# Recognizing a mixed polar and aromatic site on a YdhG-like protein

A surface that mixes oily and charged groups poses a chemical problem. Covering its nonpolar patches is favorable, but the same act strips water from polar neighbors, which then need new partners. The target here, a YdhG-like domain-containing protein from Hoeflea, presents such a surface: strands bearing aromatic and aliphatic side chains, bordered by loops carrying arginine, lysine and serine.

Target sequence: MAENKTQPTSLDPNRVMAEITDGNRRFDVETLDALLRRLSGSPPVMWGPAMFGYGTYRYSYASGRQGEFFRCGFASRSRDLVVYVMSGFGGLEQELDRLGPHRTGKSCLYLKKLDAIDMAVLERILARSLAVMAERYPV

The starting design is a minibinder of 66 residues: EKTFTFEELFELFKNRPEAADIYKAYKKASGKTALTEEQFDEFMGAVIQGIREGMTPEQVVELLMQ

Predicted starting complex, target first:
């Protein structure tokens, strides 16, 4: 087919969601979008390979160079929803124990489907992560 | 199985040579030429942790190679 890679473009997040063919997955993505819009106060922006990012912060690398990244976000992958917990998982042990089925990576929370987890617990995880980010990187 | 190329990773960080250096070092250490979705998200998770903790690119790669 066409080239197997392109420069990142400004994709419309609403179109990306609408193009998800599996209805259960699309509903879960819309649910996460609504949650993150509310918690962050920001609309989604598409970042890199299909990441929904909300808000921005600026950081300095060890070299002194600066970058930008989203304050919270998620991705819909083939086998999982991936929620990026920007604060990391420190201090979230009780919440993770009560969340329901999941896996954790280095800053990623992997979920198969939202109907299997406690959404109020997920909200607390993300709200705490956003609070940590707001303290470390003030707007 | 969906994969992500080196160029897609570089474009994500928009002129961030350290992100490219992290990926190049990781590619060399792991022997990979592309990343599956899970490998990409674990790479992103390590980068997120590295930013949070002030890690050098080498430290991020060490984290990924565990």
């Amino acid at each position: 087919m066409a080239e197997n890679k392109t420069q990142p473009t400004s994709l419309d997040p609403n179109r990306v969601m609408a193009e998800i063919t599996d209805g259960n997955r699309r509903f879960d993505v819309e649910t996460l979008d609504a949650l993150l819009r509310r918690l962050s106060g920001s609309p989604p922006v598409m970042w890199g390979p299909a990441m929904f990012g909300y808000g921005t912060y600026r950081y300095s690398y060890a070299s002194g160079r600066q970058g930008e990244f989203f304050r919270c976000g998620f991705a819909s992958r083939s086998r999982d929803l991936v929620v990026y917990v920007m604060s990391g998982f420190g201090g979230l042990e009780q919440e993770l124990d009560r969340l329901g089925p999941h896996r954790t990576g280095k800053s990623c929370l992997y979920l198969k489907k939202l109907d299997a987890i406690d959404m109020a617990v997920l909200e607390r995880i993300l709200a705490r992560s956003l609070a940590v980010m707001a303290e470390r990187y003030p707007v | 199985e969906k994969t992500f190329t080196f160029e897609e990773l570089f474009e994500l960080f928009k002129n961030r040579p350290e992100a490219a250096d992290i990926y190049k070092a990781y590619k060399k250490a792991s022997g990979k030429t592309a990343l599956t979705e899970e490998q990409f998200d674990e790479f992103m998770g390590a980068v997120i942790q590295g930013i949070r903790e002030g890690m050098t690119p080498e430290q991020v790669v060490e984290l990924l190679m565990q």

Its third helix lies across the site, with further contacts from the other helices and an N-terminal strand. All structures and binding effects described here are computed, and none has been measured. Each candidate is made from the incumbent, the best design so far, and judged against it.

## The flanking helices

The first candidate changes glutamate 18 to leucine and leucine 63 to phenylalanine. The binder's Glu18, in helix 2, rests against the target's Tyr61 and hydrogen bonds to its Ser63, while the binder's Leu63, in helix 4, touches the target's Lys106. The pair is predicted to leave binding about the same, and the starting design stays. Leu18 meets the target's Tyr59 and makes a backbone hydrogen bond to its Tyr61, and Phe63 keeps the lysine contact. The binder's Glu42 no longer leans on the target's Tyr110, so gains and losses may roughly cancel.

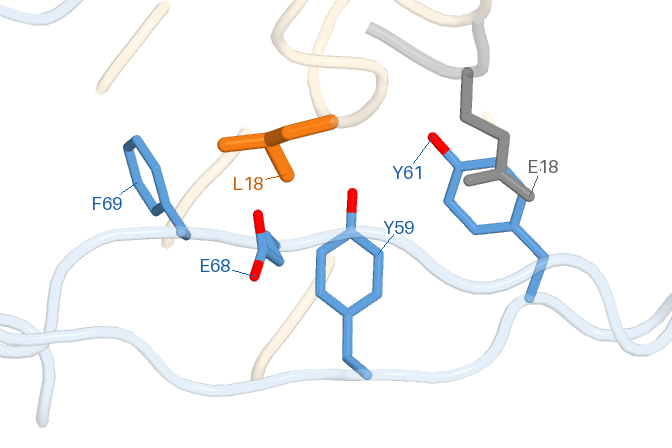
Glutamate 18 to leucine, with the old binder laid onto the new pose, the old side chain gray, the new one orange, and the target's Tyr59, Tyr61, Glu68 and Phe69 blue. Only one of the repeated predictions is pictured each time, with dashes for its possible hydrogen bonds; the discussion ignores those that don't recur across predictions.

In helix 1, leucine 12 to methionine alters a residue lying against the target's Gly48. Affinity is expected to hold steady, and the mutation is set aside. Methionine also reaches the target's Pro49, but its greater flexibility may offset the added contact.

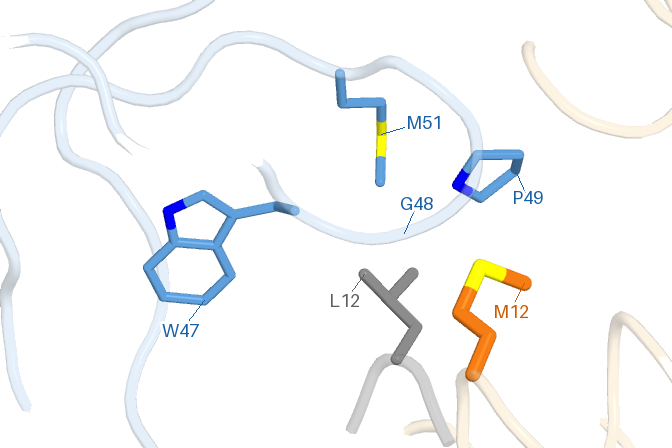
Leucine 12 to methionine beside the target's Trp47, Gly48, Pro49 and Met51.

## The middle of the site

The next candidate changes aspartate 41 to serine and arginine 52 to aspartate, both in helix 3. Asp41 forms a salt bridge with the target's Arg77, hydrogen bonds to its Tyr84 and nestles among its Val82, Tyr84 and Tyr110. Arg52 touches the target's Ser87 and has hydrogen bonds with its Met86, Ser107 and Arg136. Together the mutations are predicted to diminish binding greatly. The complex cannot be modelled reliably, so the new contacts are unknown. Removing one charge and reversing another probably disrupts these polar networks, though the two effects cannot be separated.

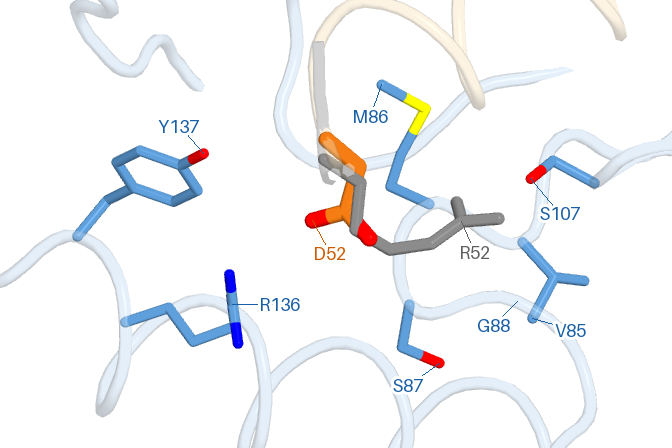
Arginine 52 to aspartate near the target's Met86, Ser87, Ser107 and Arg136.

Methionine 44 to isoleucine changes a helix 3 residue that contacts the target's Phe69. This mutation is predicted to boost binding, and the candidate becomes the incumbent. Ile44 sits against the target's Met51 and Tyr84. A compact, branched side chain plausibly fits this nonpolar floor more closely and gives up less freedom on burial.

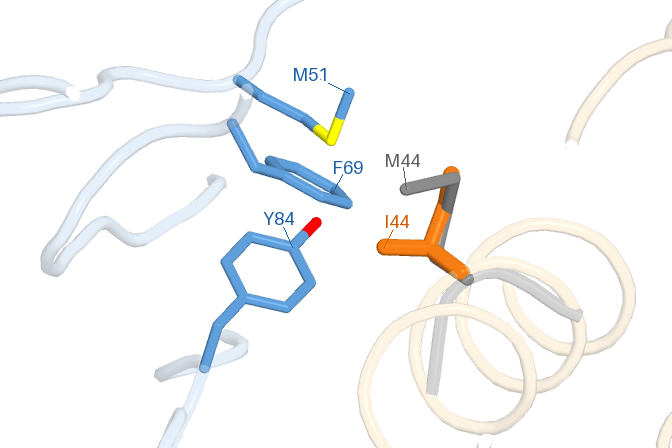
Methionine 44 to isoleucine among the target's Met51, Phe69 and Tyr84.

With Ile44 in place, a candidate combines glutamate 18 to isoleucine with aspartate 41 to tyrosine. Glu18 touches the target's Tyr61, and Asp41 holds the target's Arg77 and Tyr84. The combination is expected to reduce affinity sharply. Ile18 contacts the target's Tyr59 and Tyr61, while Tyr41 presses on the target's Met51, Ala75 and Arg77 without a salt bridge. The binder shifts, and its Phe4 and Phe40 leave the target's Pro49. A bulky neutral ring in place of the small carboxylate is the likelier cause, although this pair does not isolate it.

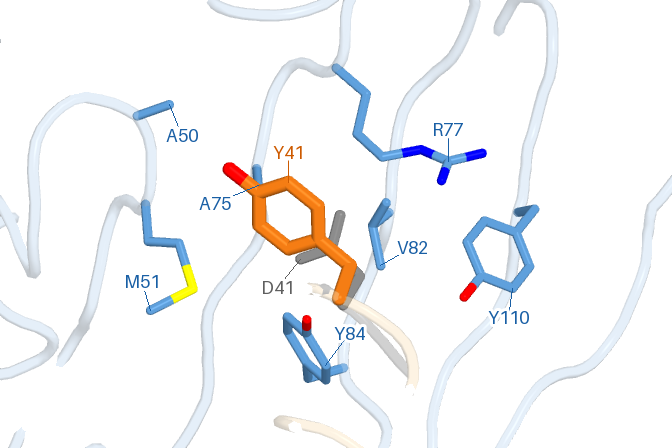
Aspartate 41 to tyrosine with the target's Met51, Ala75, Arg77 and Tyr84.

Another candidate changes leucine 9 to glutamate and aspartate 41 to glycine. Leu9 only grazes the target's Pro49, while Asp41 is paired with the target's Arg77. These mutations are predicted to diminish binding severely. Glu9 remains at the margin of the same proline, and Gly41 merely brushes the target's Cys108 and Tyr110. The binder's neighboring Phe40 and Glu42 also lose contacts. Loss of the carboxylate is a likely cause, though glycine may also loosen the helix and the new charge at position 9 may contribute.

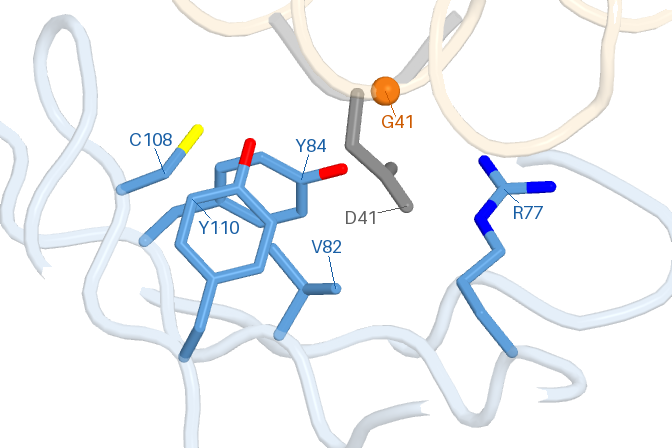
Aspartate 41 to glycine near the target's Arg77, Tyr84, Cys108 and Tyr110.

Isoleucine 44 to methionine comes next, together with leucine 63 to asparagine. Ile44 contacts the target's Met51 and Tyr84, and Leu63 the target's Lys106. The changes are expected to reduce affinity, so the incumbent stands. Met44 returns to the target's Phe69, and Asn63 still touches the lysine, but the binder's Glu42 loses its salt bridge to that residue. The result agrees with the earlier preference for isoleucine, without excluding a cost from asparagine.

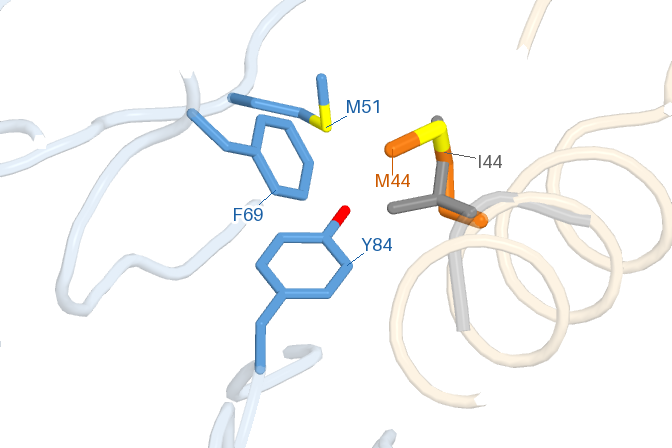
Isoleucine 44 to methionine among the target's Met51, Phe69 and Tyr84.

## Helix 3 against the target's loops

Glutamate 37 to tyrosine replaces a residue that lies along the target's Arg77 and Ser78 and hydrogen bonds to both the backbone and side chain of that serine. The mutation is predicted to diminish binding. Tyr37 touches the target's Pro49 and Arg77 but makes neither bond, and the binder's Glu42 loses its hold on the target's Gly105 and Lys106. Ring contact appears to be a poor exchange for these polar interactions.

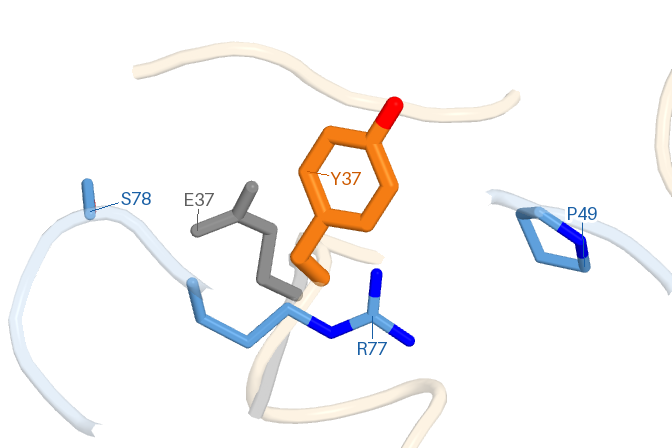
Glutamate 37 to tyrosine beside the target's Pro49, Arg77 and Ser78.

Farther along the helix, glycine 45 to tyrosine adds a side chain where the binder's backbone hydrogen bonds to the target's Ser107. It is expected to reduce affinity by a wide margin, and no trustworthy bound arrangement emerges. Glycine probably lets the helix approach this loop so closely that a ring has no room.

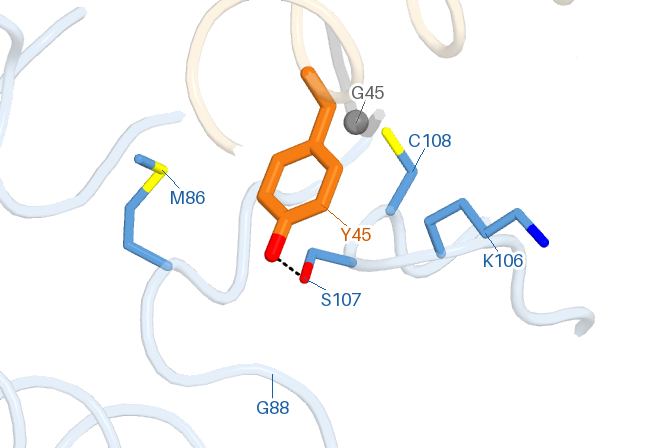
Glycine 45 to tyrosine near the target's Met86, Lys106, Ser107 and Cys108.

Phenylalanine 40 to asparagine exchanges a ring that covers the target's Pro49 and Met51 for a small amide. Predicted binding is essentially unchanged, and the incumbent keeps Phe40. Asn40 scarcely reaches the proline, but the binder's Phe13 now meets the target's Gly48 and Pro49, which may compensate.

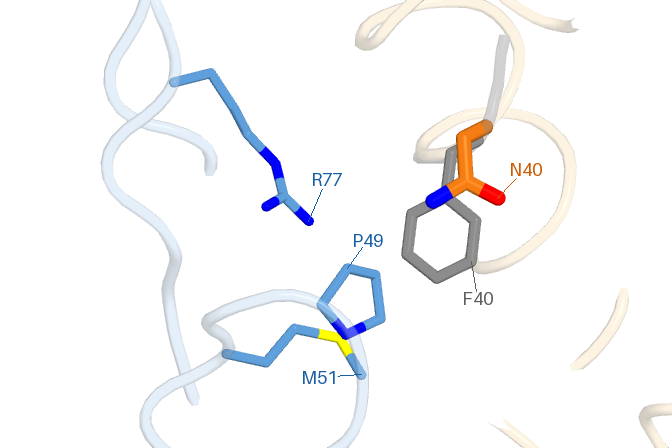
Phenylalanine 40 to asparagine with the target's Pro49, Met51 and Arg77.

## The target's tyrosine pair and Arg77 loop

Glutamate 18 to leucine now appears alone, replacing a residue that contacts the target's Tyr61. No appreciable change in affinity is expected, and it is not carried forward. Leu18 spans the target's Tyr59 and Tyr61, and the binder's Leu12 and Pro17 gain contacts too. Simply touching both tyrosines seems insufficient for a gain.

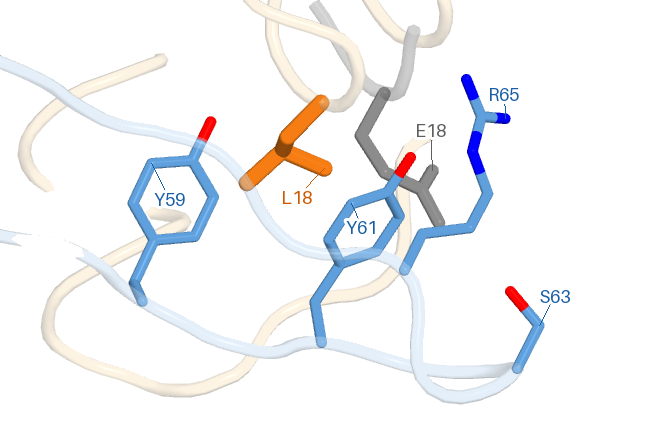
Glutamate 18 to leucine beside the target's Tyr59, Tyr61, Ser63 and Arg65.

Glutamate 37 to aspartate keeps the charge but shortens the side chain that meets the target's Arg77 and Ser78. This is predicted to diminish binding. Asp37 still touches the arginine but loses its hydrogen bonds to the serine. Taken with the tyrosine variant, this suggests that placing a polar group at the serine matters more than charge alone.

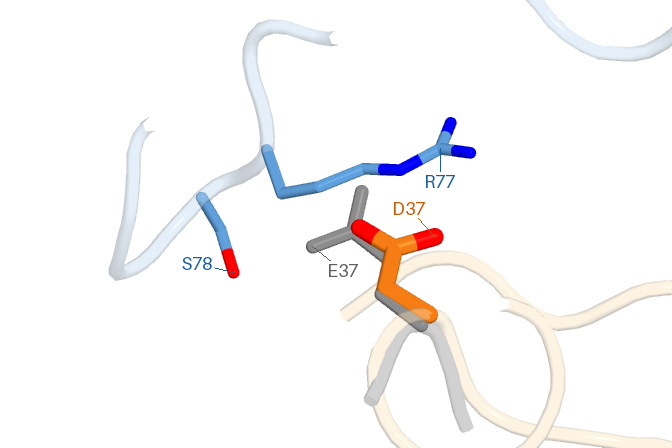
Glutamate 37 to aspartate beside the target's Arg77 and Ser78.

In helix 2, a candidate changes glutamate 18 to phenylalanine and alanine 19 to isoleucine. Glu18 rests on the target's Tyr61, and Ala19 has no lasting contact with the target. The pair is expected to enhance affinity, and both mutations join Ile44 in the incumbent. Phe18 lies against the target's Tyr59 and Tyr61, with a backbone hydrogen bond to the latter, and Ile19 reaches the target's Phe69. Broader coverage of this aromatic patch is the likely benefit, but either mutation or both could supply it.

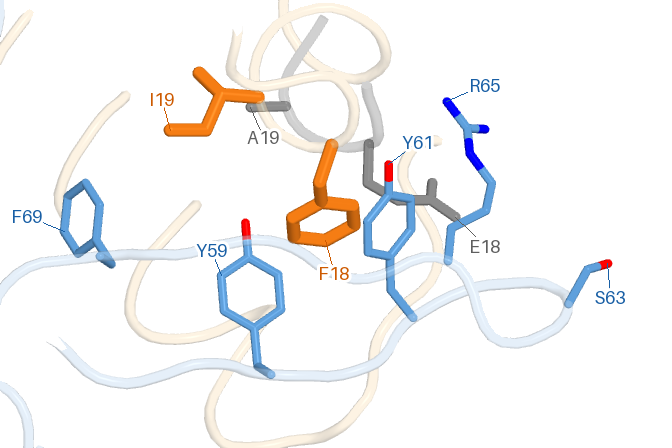
Glutamate 18 to phenylalanine and alanine 19 to isoleucine with the target's Tyr59, Tyr61 and Phe69.

On this incumbent, aspartate 41 to tyrosine is made by itself. Asp41 still pairs with the target's Arg77 and hydrogen bonds to its Tyr84. The single mutation is predicted to diminish binding drastically, and the binder can no longer be placed with confidence. Here the loss belongs to position 41 alone. Along with the serine and glycine candidates, it suggests that this pocket needs both compact size and negative charge.

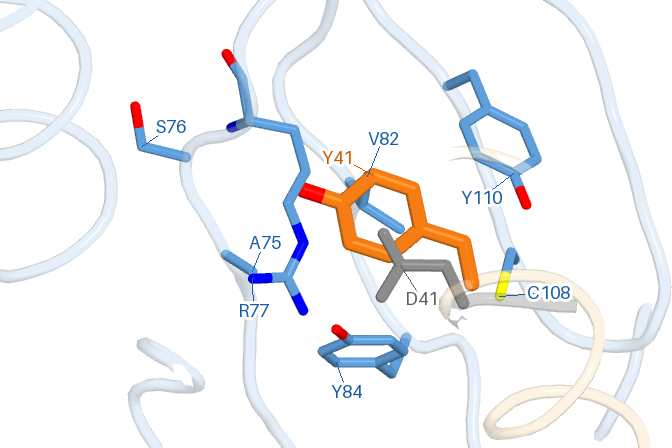
Aspartate 41 to tyrosine, with the variant laid onto the earlier design's pose, near the target's Arg77, Val82, Tyr84 and Tyr110.

## At and behind the rim

Tyrosine 23 to leucine alters a helix 2 residue with no persistent target contact. The mutation is predicted to boost binding and enters the incumbent. Leu23 likewise stays clear of the target. The binder's Leu9 gains contact with the target's Pro49, while its Phe18 loses the backbone hydrogen bond and its Asp21 loses a salt bridge to the target's Arg65. These contacts do not explain the gain, although altered packing within the binder is a possibility.

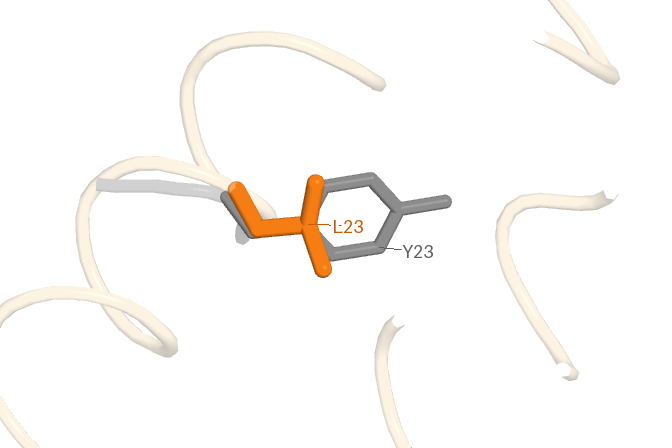
Tyrosine 23 to leucine, with no target residue near enough to be drawn.

Glutamate 37 to glutamine keeps the length but removes the charge of the side chain facing the target's Arg77 and Ser78. Expected affinity stays level, and Glu37 is retained. Gln37 preserves the hydrogen bonds to the serine's backbone and side chain. Since tyrosine and aspartate both lose them, reach and hydrogen bonding appear to be what this position supplies.

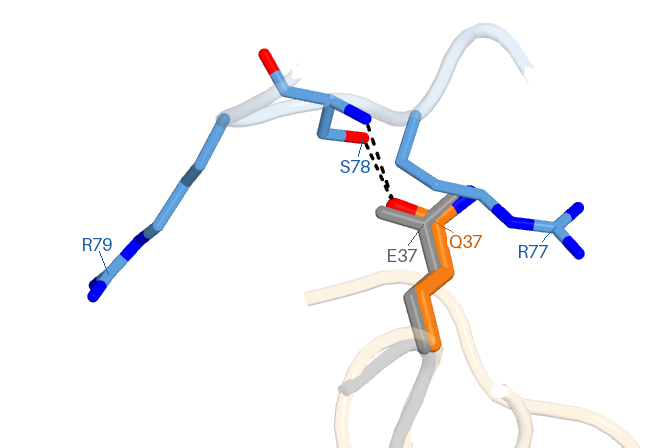
Glutamate 37 to glutamine beside the target's Arg77, Ser78 and Arg79.

In helix 4, leucine 64 to tyrosine changes a residue that does not consistently meet the target. Binding is predicted to be much the same, leaving the incumbent in place. Although the binder's Phe4 picks up the target's Arg77, Tyr64 finds no regular partner there, which probably accounts for the indifference.

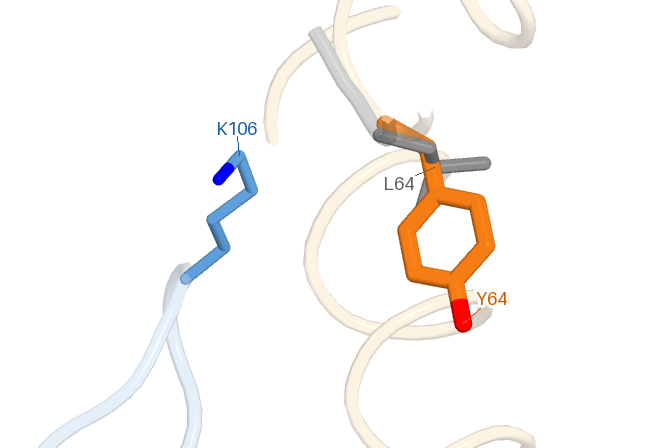
Leucine 64 to tyrosine near the target's Lys106.

Threonine 5 to serine removes a methyl group from the binder's strand, at a position without stable target contact. It is expected to leave affinity about where it is, and is not adopted. Ser5 also stays out of the interface, and presumably serves the strand about as well.

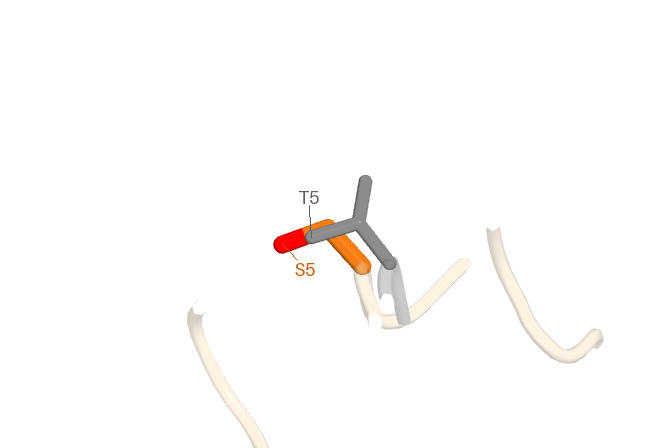
Threonine 5 to serine, with no target residue close enough to appear.

## The interface as a whole

The best design carries methionine 44 to isoleucine, glutamate 18 to phenylalanine, alanine 19 to isoleucine and tyrosine 23 to leucine. Together they are predicted to boost binding greatly over the start, and the interface is modelled with confidence.

Its sequence is: EKTFTFEELFELFKNRPFIADILKAYKKASGKTALTEEQFDEFIGAVIQGIREGMTPEQVVELLMQ

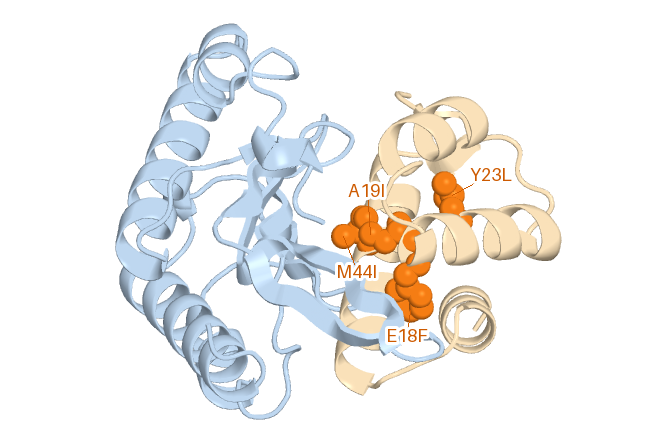
The whole final complex, with the target pale blue, the binder pale orange and the side chains that differ from the start as orange spheres.

The predictions favor a binder whose third helix combines accurate polar contacts with snug nonpolar packing. Position 41 is best served by aspartate, facing the target's Arg77 and Tyr84. Position 37 calls for the reach of glutamate or glutamine to bond with the target's Ser78. Isoleucine is preferred to methionine at position 44, over the target's Met51, Phe69 and Tyr84, and glycine suits the close approach at position 45. The binder's Ile48 and Arg52 are also well engaged in the model, though neither is varied alone.

In helix 2, the predictions favor Phe18 and Ile19 together against the target's aromatic patch, with leucine at position 23 away from the interface. Binder positions 5, 12, 40 and 64 tolerate the replacements tried. The changes to avoid are removing the carboxylate at 41, putting a large ring at 41 or 45, and giving position 37 a side chain that cannot keep its hydrogen bonds to the target's Ser78.